# A helical minibinder against a bacterial methyltransferase

The starting design was a 93-residue minibinder that laid its first and third helices against a bacterial methyltransferase. No binder here was made or assayed, so every structure and outcome is a prediction.

Target sequence: MPSTYEKIYAVVKKIPYGRVATYGQVAGLAGIPRQARQVGYALNHLTDNDIPWHRVINARGEISGRSNPDYARLQRILLEEEGITFSPDGRTSLTRFLWKP

Starting design: DDEEELDREYRRLVFQAKRYLRRDGDPEKARRQIRLMERVVRRFRRILRRLPRRRRRYYERKYRVMQAVVEFLKRQAERLERRERRRRRRRDR

This is the structural model for those sequences.
């Protein structure tokens, strides 16, 4: 039986290049729809380098409000390389970029 | 093949950068992590130079991203070192 973390990683691994998913969307697809916090915990505990953790953002279209601005800058660099654009207020268009599995 | 190796090295650099930013503020450990990431960037460049020119464009963009990431993390490491030197001067007074 896959662990909760393994279920989350399997979902995140499917997010295509150039698309994003929200924490809630990942939780729902992983079978834990009320536990979006677990997605954040799982991504913080990654040991596998082929999981595109940077493609997960919040429901407002923002990179998560973690207190480390360097982490947020890294995530934005990675997303911008994939063609995802951010407005001056730090939001991306979920209409344009949300993964639609 | 060389494209698979480039993809692996890019993912490796990204993973190392994520782990670096989650580590404590130890300047010595930070310097070692930067050096490891620089080696990944150099390896990526060597493999990239073996690709036919038609296949390089996508990976040249990734190379520039990898360089930007390492430069960004080096600036962050320098800030930590300056902060640590100030703390030592205050303790030594």
């Amino acid at each position: 039986m896959p662990s909760t973390y393994e279920k989350i990683y399997a979902v995140v691994k499917k997010i295509p290049y150039g698309r994003v998913a929200t924490y809630g969307q990942v939780a729902g697809l992983a079978g834990i729809p009320r536990q979006a916090r677990q997605v954040g915990y799982a991504l913080n505990h990654l040991t596998d380098n082929d999981i595109p953790w940077h493609r997960v953002i919040n429901a407002r279209g923002e990179i998560s409000g973690r207190s480390n601005p360097d982490y947020a800058r890294l995530q934005r660099i990675l997303l911008e390389e994939e063609g995802i654009t951010f407005s001056p207020d730090g939001r991306t268009s979920l209409t344009r970029f949300l993964w639609k599995p | 093949d060389d494209e698979e190796e480039l993809d692996r090295e890019y993912r490796r650099l990204v993973f190392q950068a994520k782990r670096y930013l989650r580590r404590d503020g130890d300047p010595e450990k930070a310097r070692r992590q930067i050096r490891l990431m620089e080696r990944v960037v150099r390896r990526f460049r060597r493999i990239l130079r073996r690709l036919p020119r038609r296949r390089r464009r996508y990976y040249e963009r990734k190379y520039r991203v990898m360089q930007a990431v390492v430069e960004f993390l080096k600036r962050q490491a320098e800030r930590l070192e300056r902060r640590e030197r100030r703390r030592r001067r205050r303790r030594d007074r």

Helix 1 ran past the target's Thr47–Asp50 loop, Trp53 and Tyr71. Helix 3 followed the target helix from Asp70 to Glu81, where the binder's Arg61 and Lys62 formed salt bridges with Glu81. Target Leu74 lay between the two binder helices. Each variant was built on the best design so far, the incumbent, and compared with it.

## The two helical faces

V65F replaced a helix 3 valine resting against target Glu81. The variant ranked far worse. The ring also reached target Ile77 and Leu78, but its bulk may have disturbed how the helices met.

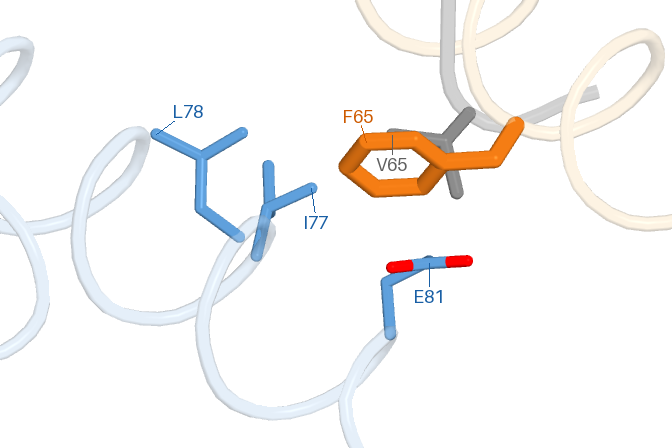
V65F beside target Ile77, Leu78 and Glu81, with the old side chain gray, the new one orange and target residues blue. In every panel, a dashed line is a polar contact in that particular model; the description keeps to bonds found in a majority of the models.

Y10F+F15M+L21M+R75W involved both helices. On the target, the binder's Tyr10 had grazed Leu78 and Glu81, Phe15 had covered Thr47–Asn49, Leu21 had met Asn68, Asp70 and Leu74, and Arg75 had sat near the like-charged Arg73. This combination ranked far worse. It yielded no reliable binding arrangement, leaving no contacts to explain why.

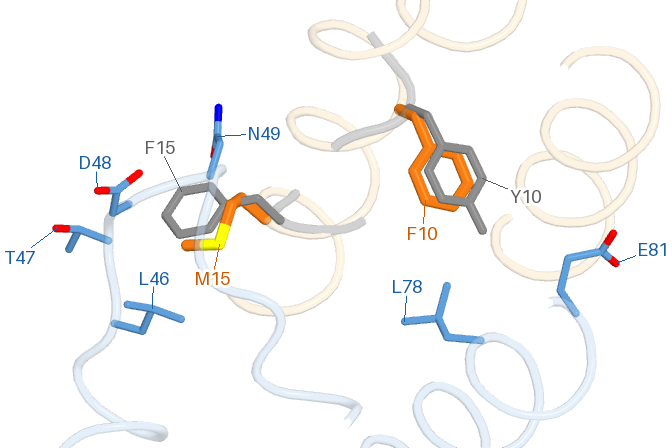
F15M and Y10F with target Leu46–Asn49, Leu78 and Glu81.

Y10L+F15L+L21Y+F72E changed the same helix 1 positions along with Phe72, which lay against target Asp70 and Arg73. It too ranked far worse and could not be placed with confidence. Removing several aromatic side chains may have been costly, but no single mutation could be blamed.

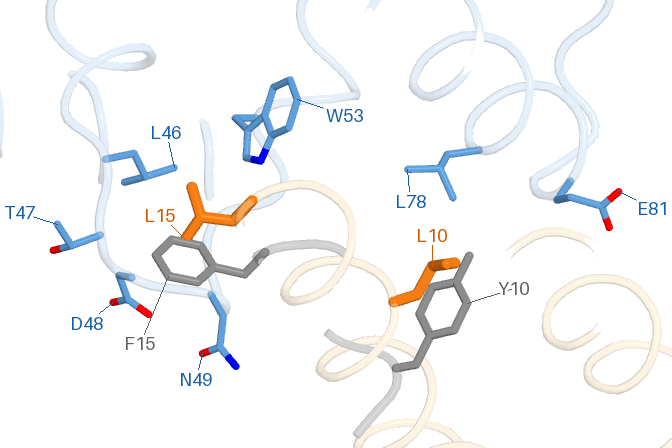
F15L and Y10L with target Leu46–Asn49, Trp53, Leu78 and Glu81.

## Around target Asn44, Tyr71 and Glu81

R22L exchanged a helix 1 arginine that touched target Asn44 and hydrogen-bonded to its backbone. The variant ranked better and became the incumbent. Leucine gave up that bond and settled against target Tyr71, suggesting that a compact nonpolar group suited this spot better than a flexible, charged one.

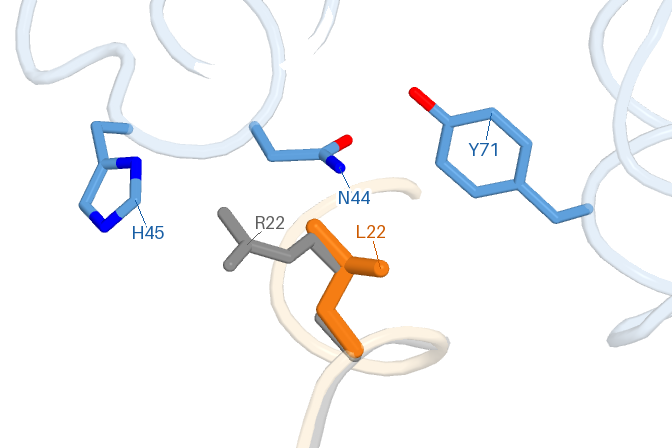
R22L with target Asn44, His45 and Tyr71.

In R11L+V65L+Q76Y+R79N, the outgoing Arg11 had touched target Asn49 and Asp50, while Val65 met Glu81, Gln76 brushed Asp70 and Arg79 formed a salt bridge with Asp70. The set ranked far worse. Leu11 now met target Asp50 and Pro52, Leu65 added Leu78, and Tyr76 leaned on Asp70. However, Asn79 made no lasting contact and both salt bridges to Glu81 disappeared, so lost charge pairing may have outweighed the new packing.

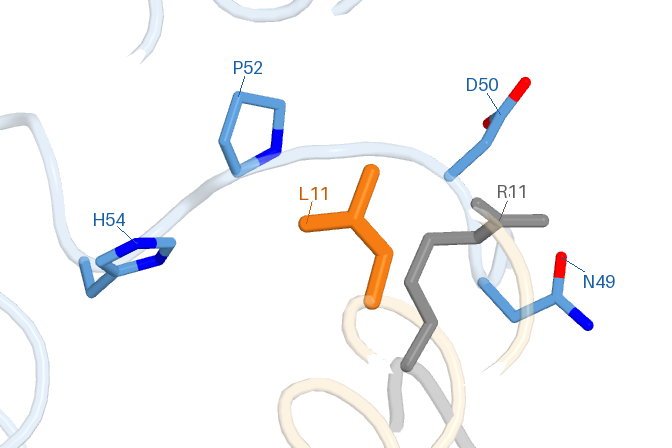
R11L with target Asn49, Asp50, Pro52 and His54.

L22F put an aromatic ring in place of the leucine beside target Tyr71, and the design ranked far worse. Phenylalanine still touched Tyr71, while binder Arg11 lost target Asn49. Perhaps the larger, stiffer side chain shifted helix 1, though the contacts explained little of so large a drop.

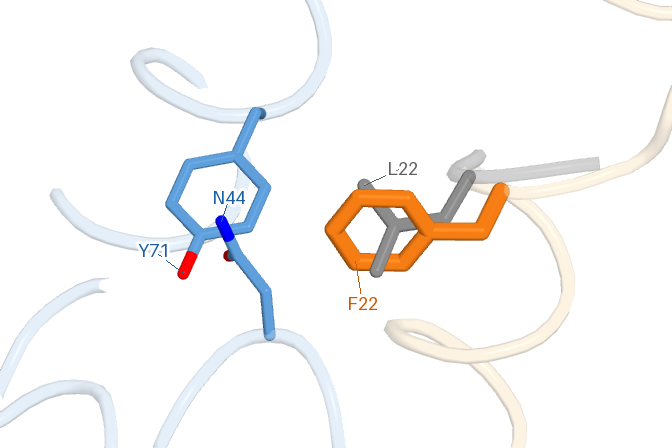
L22F with target Asn44 and Tyr71.

## Helix 3, from target Tyr17 to Asp70

Y58D removed a binder tyrosine that lay against target Tyr17. The result ranked far worse. Aspartate found no steady partner, and although binder Arg11 gained a salt bridge to target Asp50, Lys62 lost its bridge to Glu81. Losing the ring and adding negative charge near an acidic patch could both have contributed.

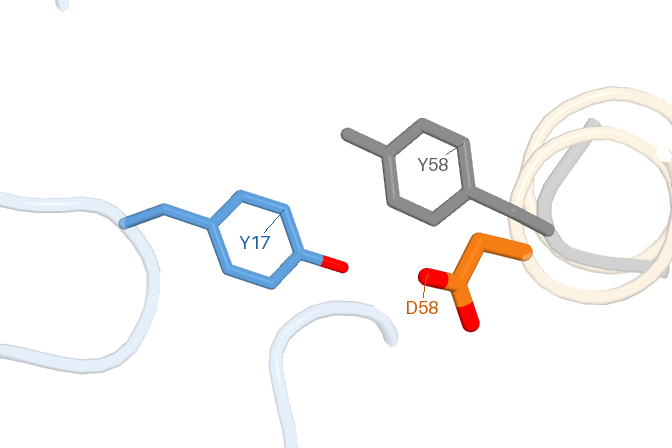
Y58D with target Tyr17.

F72L trimmed a ring that, in the incumbent, spanned target Asp70, Arg73, Leu74 and Ile77. This variant ranked better and was carried forward. Leucine kept all but Ile77, and binder Leu22 now also reached target Asn44. A smaller hydrophobic side chain probably let the helices seat more comfortably.

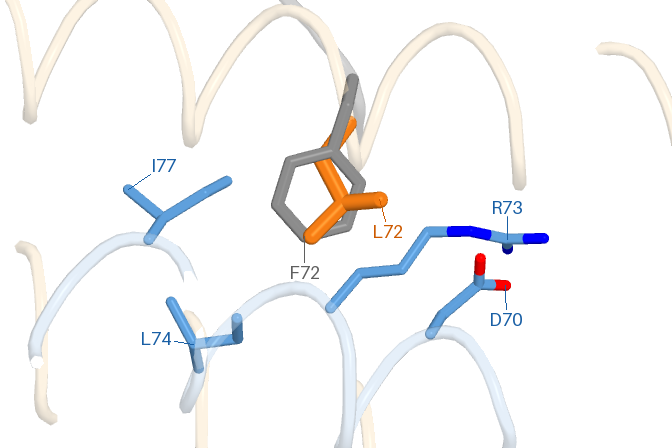
F72L with target Asp70, Arg73, Leu74 and Ile77.

Q76E made an acid of the glutamine touching target Asp70. The ranking hardly moved, and the incumbent stayed. Glutamate brought like charges together, but solvent may have screened them at this edge of the interface.

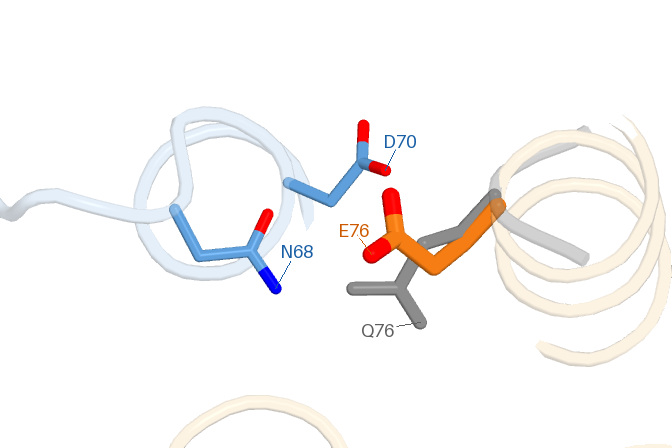
Q76E with target Asn68 and Asp70.

R61D reversed the charge of an arginine paired with target Glu81. It ranked about the same and was not adopted. Aspartate only grazed Glu81, so the bridge seemed dispensable, although new polar contacts, from binder Arg11 to target Asp50 and Gln76 to Asn68, might have compensated.

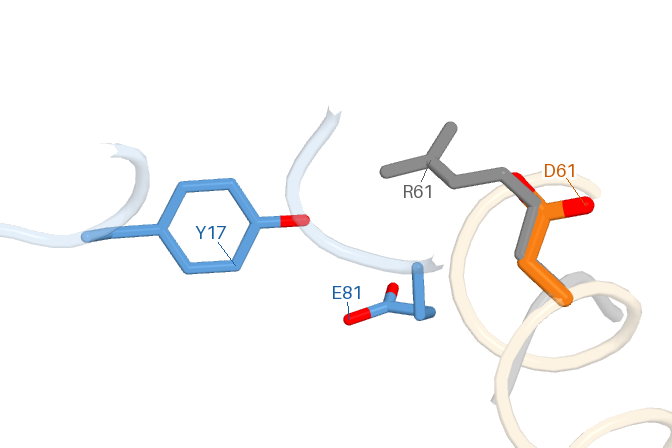
R61D with target Tyr17 and Glu81.

R61N tried a neutral amide in place of the same Glu81-bound arginine. Again the ranking was essentially unchanged, and arginine stayed. Asparagine scarcely reached Glu81 and nothing was gained elsewhere, strengthening the inference that this bridge contributed little.

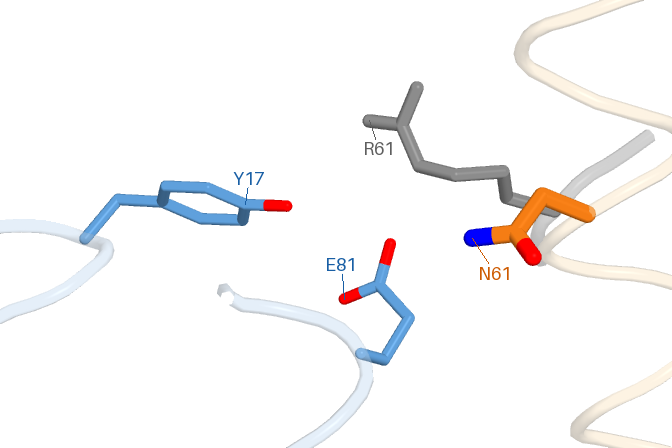
R61N with target Tyr17 and Glu81.

V65M lengthened the valine, which by then touched target Ile77 as well as Glu81. Methionine ranked far worse. It added target Leu78, as phenylalanine and leucine had. Since even a flexible chain fared badly, the likeliest reading was that the site had room only for a small residue.

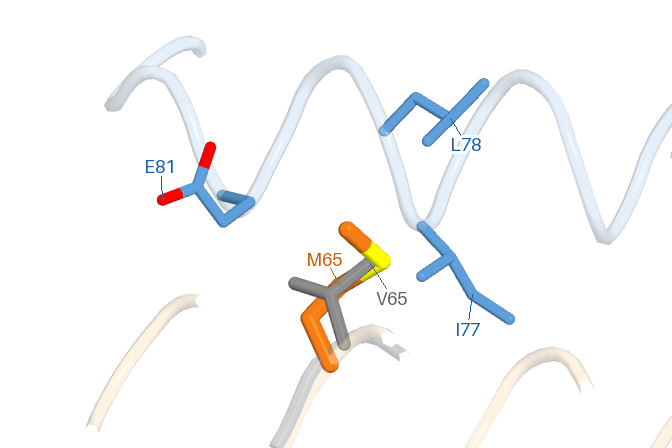
V65M with target Ile77, Leu78 and Glu81.

## The Leu46–Asp50 loop and the facing target helix

F15A cut away the helix 1 ring lying across target Leu46, Thr47, Asp48 and Asn49. The variant ranked worse. Alanine retained only Asn49, and a new salt bridge from binder Arg11 to target Asp50 apparently could not replace the broad cover the ring gave this loop.

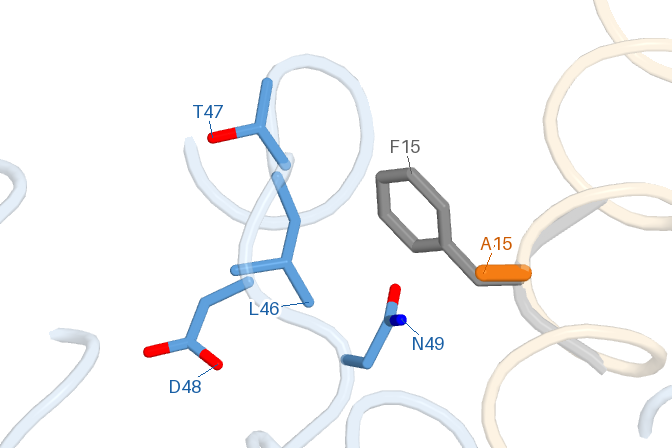
F15A with target Leu46–Asn49.

F15N+A68V+V69Y+Q76Y replaced that ring together with Ala68, which skimmed target Ile77, Val69, which touched Leu74, and Gln76, which met Asp70. It ranked far worse, and no dependable complex emerged. Loss of the ring and crowding along helix 3 were both plausible causes, but could not be separated.

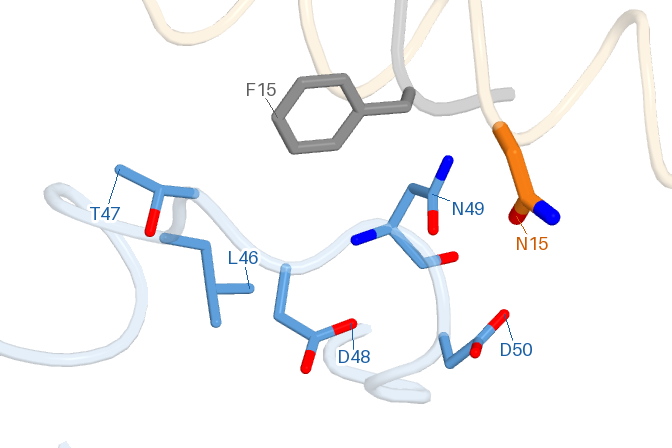
F15N with target Leu46–Asp50.

R11K+R19Q+A68R+Q76R started from Arg11 against target Asn49 and Asp50, Arg19 without a steady partner, Ala68 just reaching Ile77, and Gln76 against Asp70. The combination ranked better and became the incumbent. Lys11 formed a salt bridge with target Asp50, and Gln19 brushed Leu46. Arg68 lay along Ile77 and paired with Glu80, while Arg76 paired with Asp70. Matching the target's acidic rim probably helped, though no individual mutation could be credited.

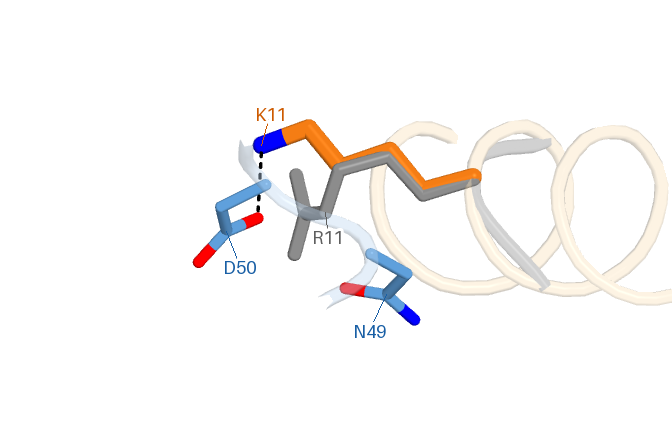
R11K with target Asn49 and Asp50.

## Around target Trp53 and Leu74

F15R+A17Y+K18R+R79Y altered the loop-covering Phe15, Ala17 beside target Leu74, Lys18, and Arg79, which paired with target Asp70 close to Arg73. Lys18 had rested against target Trp53 and Tyr71 while hydrogen-bonding to the Leu43 backbone. The variant ranked worse. Arg18 added hydrogen bonds to target Tyr71 and the Leu46 backbone, and the new tyrosine at 17 kept Leu74. But Arg15 held only Asn49, Tyr79 had no stable partner, and binder Leu21, Leu22 and Val69 each lost contacts. Those losses probably outweighed the added bonds.

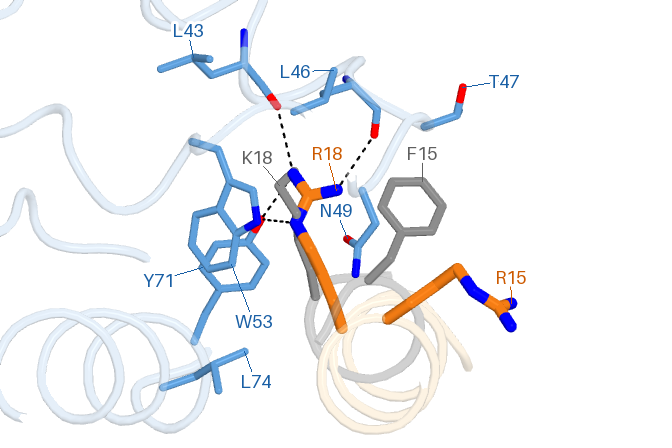
K18R and F15R with target Leu43, Leu46, Thr47, Asn49, Trp53, Tyr71 and Leu74.

K18L changed only that lysine, with its Leu43 hydrogen bond and its contacts to the target's aromatic pair. It ranked level with the incumbent, which was retained. Leucine lost the bond but still met Trp53 and Tyr71, while binder Gln19 gained a hydrogen bond to the target's Leu46 backbone. Lysine's hydrocarbon stem may therefore have mattered more than its charged tip.

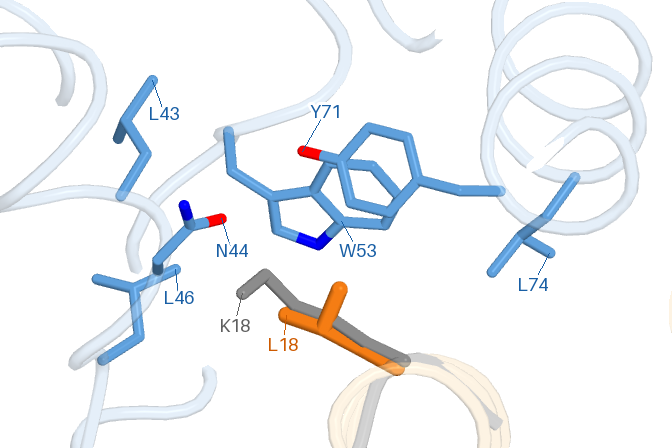
K18L with target Leu43, Asn44, Leu46, Trp53, Tyr71 and Leu74.

## What the target wants

The best design carried R11K+R19Q+R22L+A68R+F72L+Q76R. It ranked far better than the start, with a confidently predicted interface.

Final design: DDEEELDREYKRLVFQAKQYLLRDGDPEKARRQIRLMERVVRRFRRILRRLPRRRRRYYERKYRVMQRVVELLKRRAERLERRERRRRRRRDR

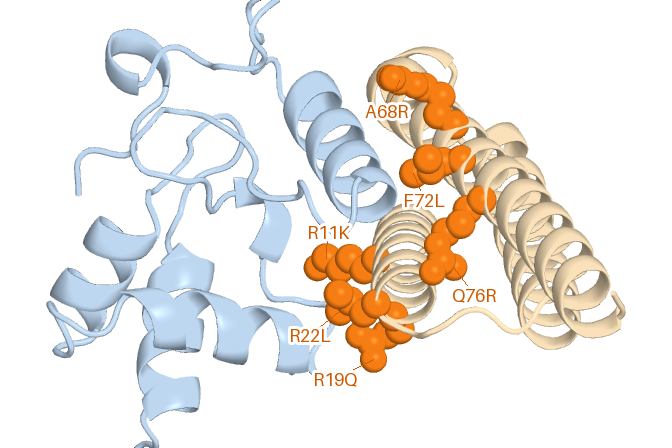
The final complex, with the target pale blue, the binder pale orange and side chains that differ from the start as orange spheres.

The predictions favored a closely fitted nonpolar center. On helix 1, that meant phenylalanine at 15 over the target's Leu46–Asn49 loop, lysine or leucine at 18 against Trp53 and Tyr71, and leucine at 22 beside Tyr71. On helix 3, they preferred valine at 65, leucine at 72 and tyrosine over aspartate at 58, although Tyr58 was not among the final design's main contacts. The binder's Val14, Ala17, Leu21 and Val69 covered target Leu74 and Leu78, but none was varied alone.

Around that center, the models favored basic residues as a group: Lys11 facing target Asp50, Arg68 facing Glu80 and Arg76 facing Asp70. Lys62 and Arg79 kept their bridges to target Glu81 and Asp70, while position 61 tolerated neutral and acidic replacements. The changes to avoid, by these predictions, were added bulk at 65, phenylalanine at 22 and loss of the rings at 15 and 58. Touching more of the target did not by itself make a design rank better.